The target is a DUF2293 domain-containing protein from Mesorhizobium: MTAPTGRRRAIAKALTALLPLAPYADMEKIRTDAGSVHMKTLPPTIAVWLATIAHIRHMHTDYEKLLAEGYDRDSARFFVIEQTNIMLTRWRATRLLDADDEEE

The starting binder is a 119-residue nanobody: QVQLQESGGGLVQAGGSLRLSCAASGFLVSRAGIGWYRQAPGKEREFVAWIDSAGFINYADSVKGRFTISRDNAKNTVYLQMNSLKPEDTAVYYCARGEYDFYELYTYWGQGTQVTVSS

Structure prediction before any mutation:
């Protein structure tokens, strides 16, 4: 599933701006996910951000392990914020998850 | 049980203002992306504005400069200030929490609030 050409261009631009040093394989997967039809109700910058965070959570954190242990998604996402931000920092991302989320 | 309740809609003359509220329960608005969408009769629901957990904001081009999204974490509420209203802004306005995971976008919708702008 792919977005129209103009939207595909906007997604690629947003992704390059967000993740200047992410590996090519990760960039391609995130780009494909952000361009999916499921994301078309979101502006490209938001679609790219959500796809980035989901990709990192599944590939580079304890997120799926916590879900398997019975945590709900909101709790599991909260517990992996620092792991997610480590990866975002490694990729020189222009934004991070909000560290103030500890106020629950 | 994620819940979103919109309020503040009504009838207003063109050029007027309204402020919509989206009261959230079952989650913290400070930890989530919250957006406003609108749907006019016979049209698809369209994006209006978004604020994410870090406070980054996006607007649809049709509302930039006229609408302002904001958040009050203490009240767990997101607002949409709508100024310089036009008849084409007439729609049911929904707040929504978007959650993307497992290749699906889950959207939790409120019930909506009617905004009617008369000429």
């Amino acid at each position: 599933m792919t977005a129209p050409t103009g939207r595909r261009r906007a997604i690629a631009k947003a992704l390059t701006a967000l993740l200047p040093l992410a590996p090519y394989a990760d960039m391609e997967k995130i780009r494909t996910d952000a361009g999916s039809v499921h994301m078309k109700t979101l502006p490209p910058t938001i679609a790219v951000w959500l796809a980035t965070i989901a990709h990192i959570r599944h590939m580079h954190t304890d997120y799926e392990k916590l879900l398997a242990e019975g945590y709900d998604r909101d709790s599991a996402r909260f517990f992996v914020i620092e792991q997610t931000n480590i990866m975002l920092t490694r990729w020189r991302a222009t934004r991070l998850l909000d560290a103030d989320d500890e106020e629950e | 049980q994620v819940q979103l309740q919109e309020s503040g809609g009504g009838l207003v003359q063109a050029g007027g203002s309204l402020r919509l509220s989206c009261a959230a329960s079952g989650f913290l608005v400070s930890r989530a992306g919250i957006g406003w969408y609108r749907q006019a009769p016979g049209k698809e629901r369209e994006f209006v504005a978004w604020i994410d957990s870090a406070g980054f904001i996006n607007y649809a081009d049709s509302v930039k400069g006229r609408f302002t999204i904001s958040r009050d974490n203490a009240k767990n509420t997101v607002y949409l200030q709508m100024n310089s209203l036009k008849p084409e802004d007439t729609a049911v306005y929904y707040c929504a929490r978007g959650e993307y995971d497992f290749y699906e976008l889950y959207t939790y919708w409120g019930q909506g609030t009617q905004v009617t702008v008369s000429s």

The site is mostly helical. Target M39, L42, I46, L50, A51 and A54 form a hydrophobic surface, flanked by a charged patch at target R73, D74 and R77, and by a strand carrying target R95. The binder's CDR3 spans the hydrophobic surface and the charged patch, while CDR2 reaches the strand.

Numbering runs sequentially along each chain, without an antibody scheme, and residues belong to the binder unless marked as the target's. All structures and outcomes are computed, and none has been confirmed by experiment. Each mutant is compared with the parent sequence, meaning the best design up to that point.

## D101N

Predicted affinity after D101N, in CDR3, stands below that of the parent sequence. D101 forms a salt bridge with target R77 and hydrogen bonds to target H58 and Y63. Asparagine keeps the shape without the charge, but the mutant cannot be placed reliably, so the cause remains open.

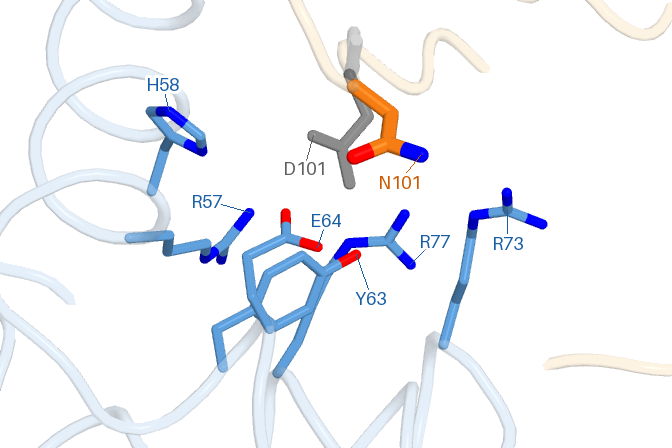
D101N near target H58, Y63 and R77, with the old side chain gray, the new one orange and target residues blue. The close-ups each come from a single predicted structure, whose polar contacts are dashed; the discussion ignores those that don't recur across predictions.

## Y100F

In modelled binding, Y100F makes the binder superior to the parent sequence, and it is carried forward. Both rings lie against target M39, L50, A51 and A54. Phenylalanine adds target D33 and H38, while a backbone hydrogen bond to target R57 disappears. This largely nonpolar pocket plausibly prefers a ring without a hydroxyl.

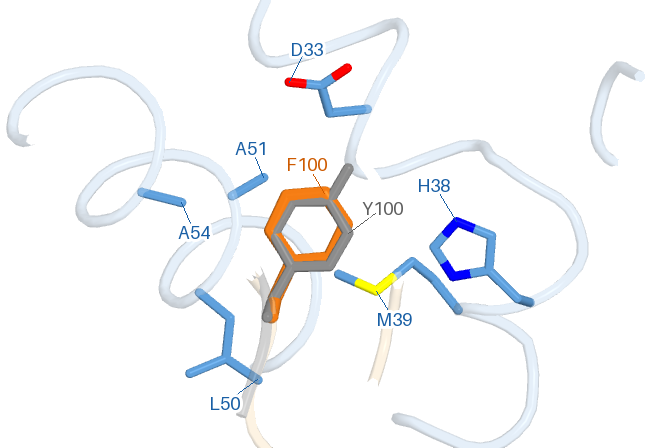
Y100F among target D33, H38, M39, L50, A51 and A54.

## L28K and R31N

Against the parent sequence, L28K with R31N is predicted to lose heavily on binding. In CDR1, position 28 has no lasting contact either way, whereas R31 rests on target F78 and the shorter asparagine does not. That loss may matter, but the two changes are not separated.

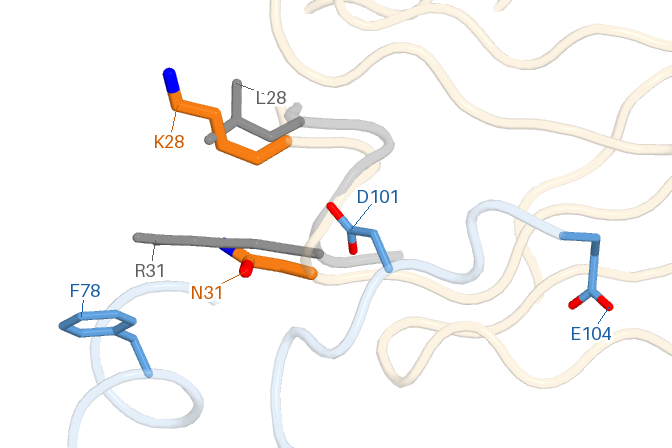
L28K and R31N with target F78, D101 and E104.

## F56Q

With F56Q in CDR2, the computed interaction suffers. Glutamine still lies against target R95 and even adds a hydrogen bond to it, but W50 loses touch with target L50. A flat ring probably covers the arginine better than a flexible amide does.

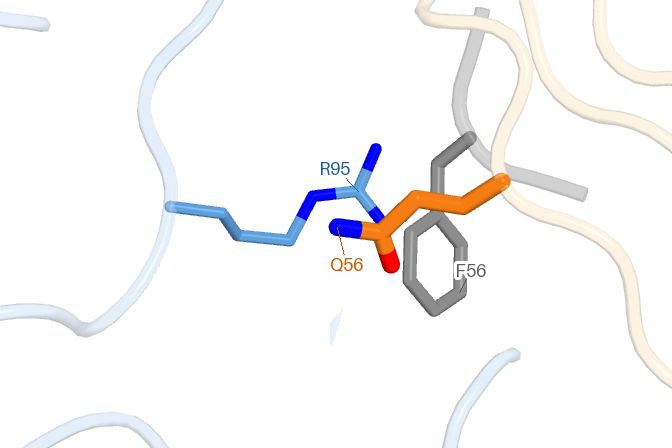
F56Q beside target R95.

## D52S and A54Y

Expected affinity after D52S and A54Y stands far below that of the parent sequence. Serine cannot reproduce the salt bridge from D52 to target R95, and tyrosine may crowd the strand where A54 grazes target R95, L96 and D98. With no dependable pose for the mutant, both explanations are inferences.

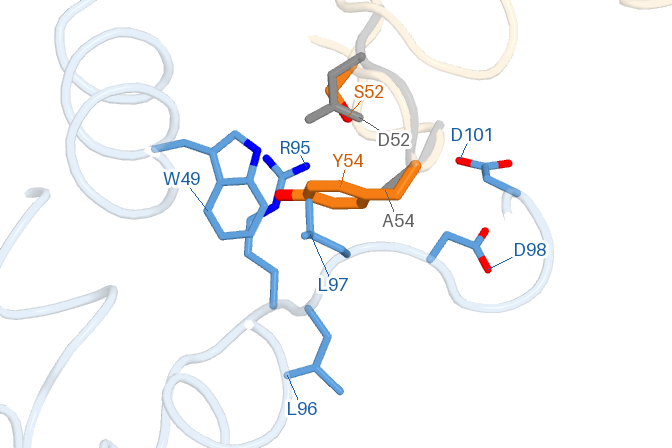
D52S and A54Y laid onto the earlier design's pose, near target R95, L96 and D98.

## F100L and L105S

F100L with L105S is predicted to make the binder much inferior to the parent sequence. F100 occupies the nonpolar pocket, and L105 covers neighbouring target H38, M39 and L42. Both changes remove hydrophobic bulk from CDR3, although the mutant's placement is too uncertain to show the consequences.

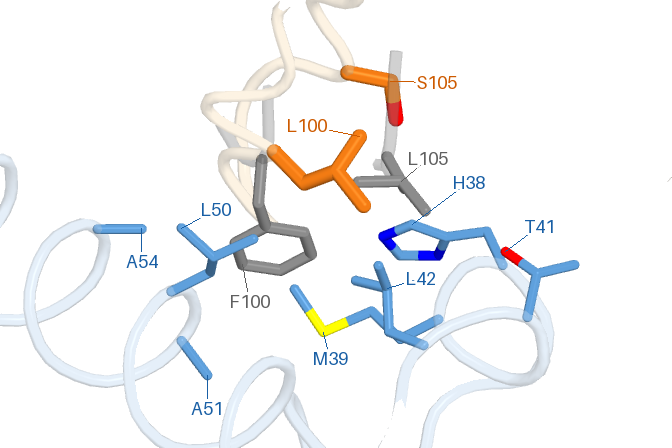
F100L and L105S with target H38, M39, L42 and L50.

## D101V and Y106Q

Against the parent sequence, D101V with Y106Q roughly ties on predicted binding and is not kept. Valine gives up the bonds to target H58, Y63 and R77 and only brushes target R73, while position 106 loses its faint contact with that arginine. F102 and Y103 pick up contacts with target H58, so a loop rearrangement may compensate, even though F102 leaves target L67 and R73.

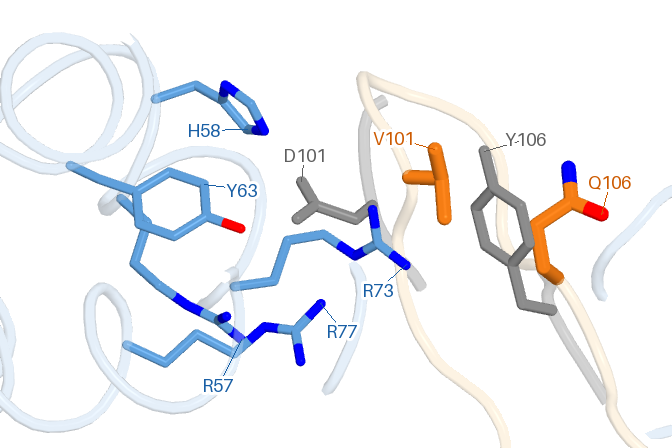
D101V and Y106Q with target H58, Y63, R73 and R77.

## A54K

The modelled interaction suffers badly with A54K. Alanine sits at the edge of the target strand, where a long, positive lysine could be cramped or repelled by target R95. No reliable pose emerges to distinguish these possibilities.

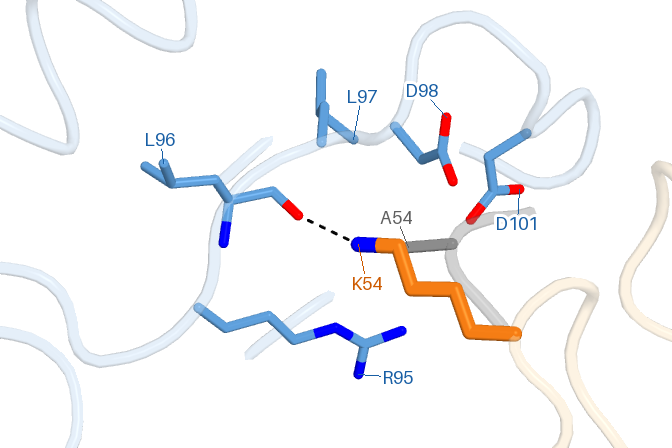
A54K beside target R95, L96, L97 and D98.

## D52T and F100L

Predicted affinity after D52T and F100L falls far below that of the parent sequence. The mutant lacks both the carboxylate that pairs with target R95 and the ring that lies between target M39 and A54. Its binding geometry is unresolved, and neither change can take the blame alone.

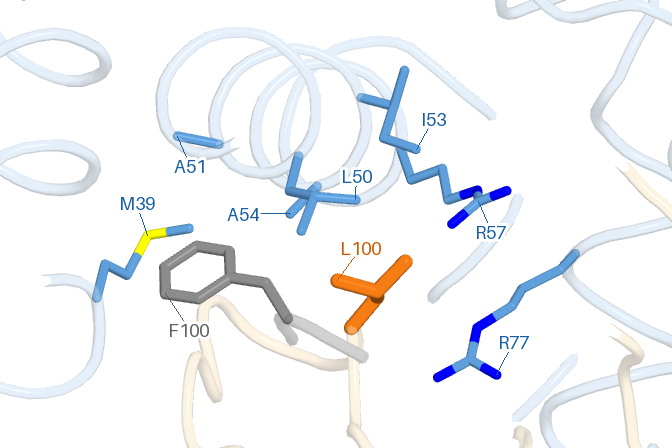
F100L with target M39, L50, A51 and A54.

## F100I and Y103W

In computed binding, F100I with Y103W leaves the binder far inferior to the parent sequence. Isoleucine retains only target M39 and A54 from the pocket, and tryptophan keeps target K29 but loses target D33 and H38. F102 and L105 also shed contacts, suggesting that much of CDR3 sits less snugly.

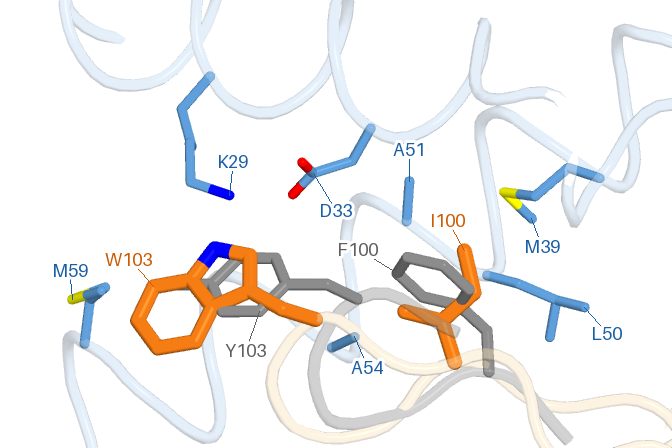
F100I and Y103W with target K29, D33, M39 and A54.

## S53G and A54S

Against the parent sequence, S53G with A54S wins on predicted binding, and both are carried forward. S54 turns a glancing contact into a hydrogen bond to target R95 and packing against target D98. Glycine gives up a light touch on target L97 but may let the turn settle more easily, so either change could contribute.

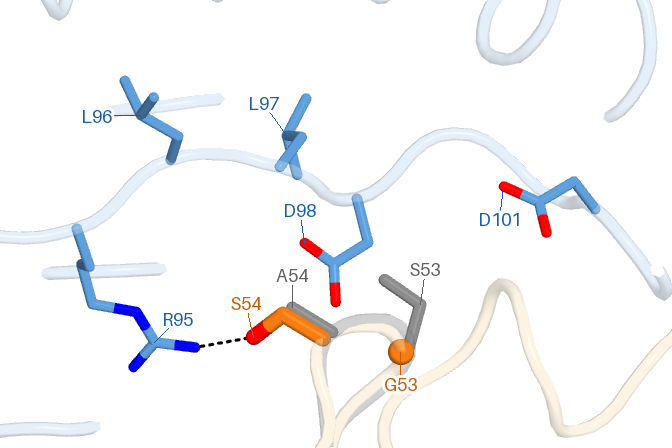
S53G and A54S along target R95, L96, L97 and D98.

## R97W

The interaction is expected to suffer with R97W, at the base of CDR3. Arginine pairs with target D74, whereas tryptophan finds no stable partner, and contacts from R31 to target F78 and W50 to target L50 also lapse. The salt bridge seems worth the cost of holding a positive charge near target R77.

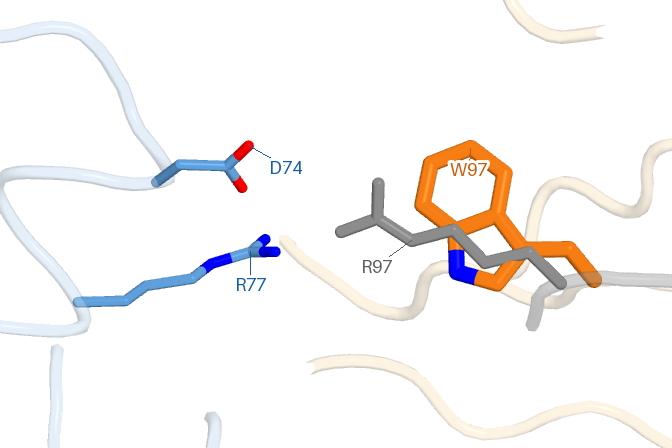
R97W near target D74 and R77.

## F100L

Modelled affinity after F100L alone stands below that of the parent sequence. Leucine keeps the pocket's nonpolar contacts but no longer reaches target D33, and F102 loses target R73. The ring probably fills the space better. The larger losses when F100L accompanies L105S or D52T suggest that those changes add harm, though the parent sequence differs.

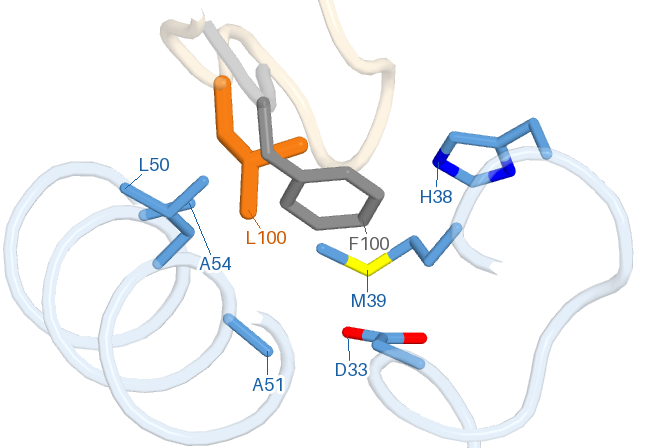
F100L among target D33, M39, L50, A51 and A54.

## G53Y and S54T

G53Y with S54T is expected to make a much poorer binder than the parent sequence. G53 has no regular partner, while S54 meets target R95 and D98. A ring and a branched side chain may overload this turn, but the mutant has no trustworthy pose to confirm it.

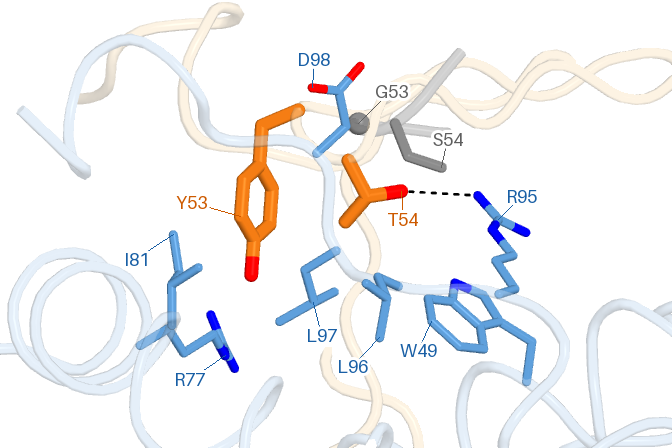
G53Y and S54T with target W49, R95, L97 and D98.

## N58L and Y103G

Against the parent sequence, N58L with Y103G comes out ahead on computed binding, and both are kept. In CDR2, leucine trades a hydrogen bond to target T45 for contact with target P43 and stays against target I46, where F56 replaces F47. G103 leaves target K29 and D33 and bonds to target H38 through its backbone. Better nonpolar matching, a freer CDR3 or both could explain the gain.

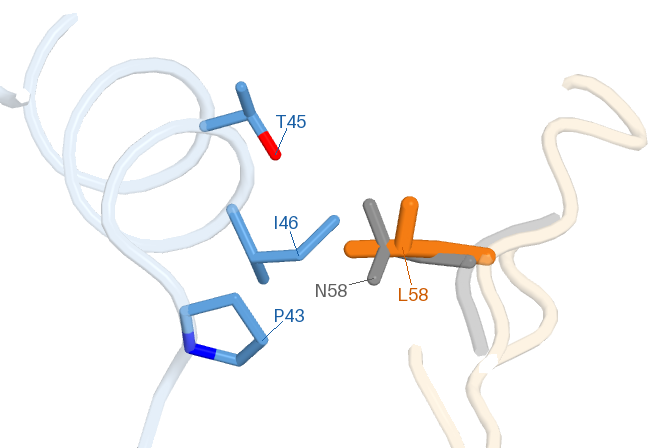
N58L beside target P43, T45 and I46.

## S54A and F100Y

The predicted interaction suffers when S54A and F100Y restore two starting residues. Alanine loses the hydrogen bond to target R95, and tyrosine stays in the pocket but loses target H38. This agrees with the earlier preference for phenylalanine, without isolating either change.

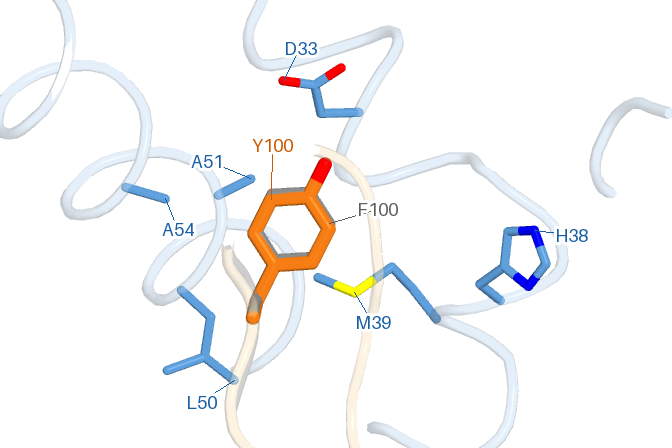
F100Y among target D33, H38, M39 and L50.

## G98L

Computed affinity after G98L stands above that of the parent sequence, and the change is carried forward. Glycine only skims target L50, whereas leucine extends from CDR3 onto target L42. The added hydrophobic contact apparently outweighs the loss of hydrogen bonds from S54 to target R95 and from the G103 and L105 backbones to target H38.

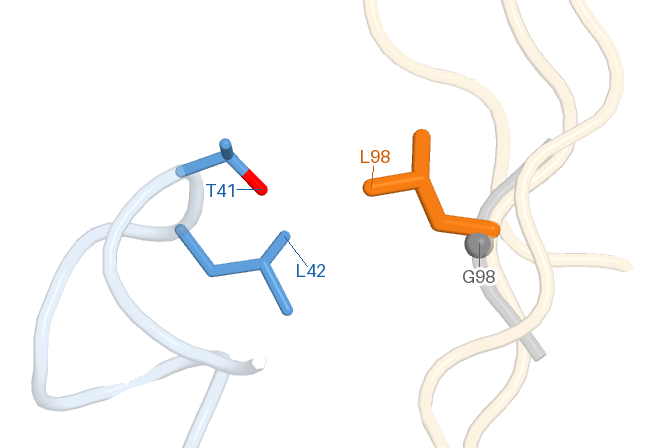
G98L beside target T41 and L42.

## R31D and L105N

In predicted binding, R31D with L105N makes the binder far inferior to the parent sequence. R31 lies against target F78 and pairs with target D100; aspartate loses both and brings a negative charge near target D101. Asparagine hydrogen bonds to target H38 but gives up target M39 and L42. Repulsion and lost hydrophobic contact may both contribute.

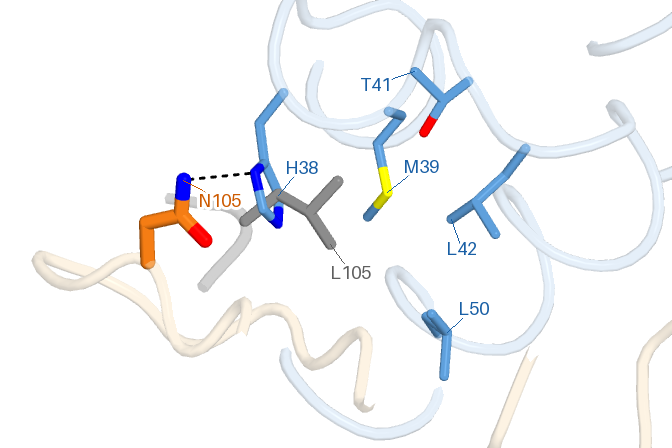
L105N with target H38, M39 and L42.

## E99W and F100S

Against the parent sequence, E99W with F100S loses on modelled binding. Tryptophan lies along target R73 and R77 without glutamate's salt bridges, and serine keeps only target L50 from the pocket. New bonds to target R57, from the S100 backbone and from D101 as it leaves target R77, apparently fall short of compensating.

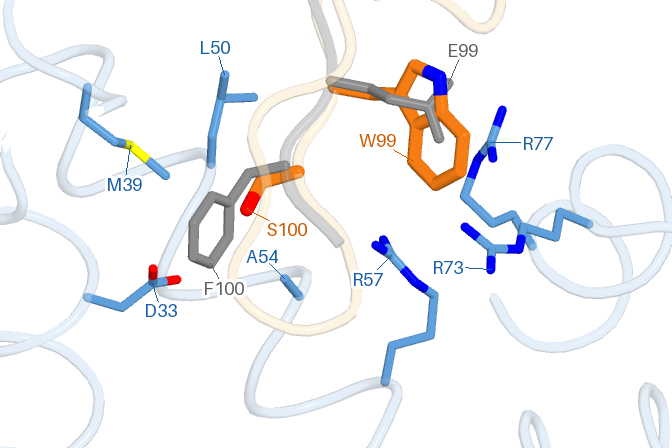
E99W and F100S with target L50, R57, R73 and R77.

## The resulting design

The best design carries S53G, A54S, N58L, G98L, Y100F and Y103G: QVQLQESGGGLVQAGGSLRLSCAASGFLVSRAGIGWYRQAPGKEREFVAWIDGSGFILYADSVKGRFTISRDNAKNTVYLQMNSLKPEDTAVYYCARLEFDFGELYTYWGQGTQVTVSS

It is predicted to bind far better than the starting nanobody, and its interface is modelled with confidence.

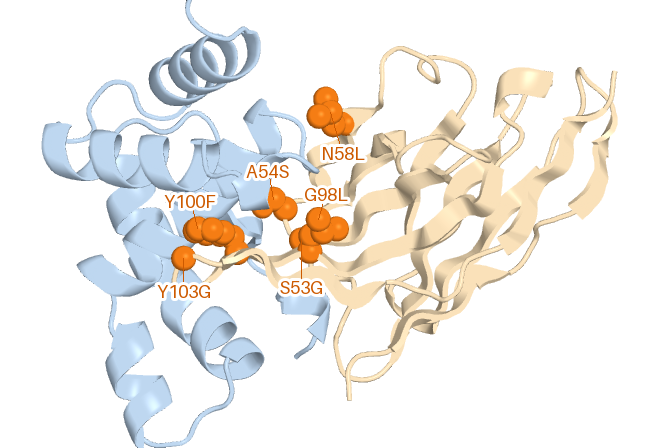
The whole final complex, with the target pale blue, the binder pale orange and side chains that differ from the start as orange spheres.

## What the target wants

The predictions favor a hydrophobic centre: phenylalanine at 100 against target M39, L50, A51 and A54, and leucine at 98 on target L42, alongside W50. L58 and L105 extend that surface, although their support comes only from paired changes. At 56, phenylalanine is preferred to glutamine beside target R95.

Around this centre, they favor complementary charges: R97 with target D74 and, on evidence from paired changes, R31 with target D100, D52 with target R95, and E99 with target R73 and R77. D101 is a reasonable default, though the tie for D101V with Y106Q suggests it is not indispensable. Small residues accompany gains at 53, 54 and 103.

The predictions disfavor bulk at 53 and 54, nonaromatic replacements at 100, and trading hydrophobic contact for a polar side chain, even one that makes a new hydrogen bond.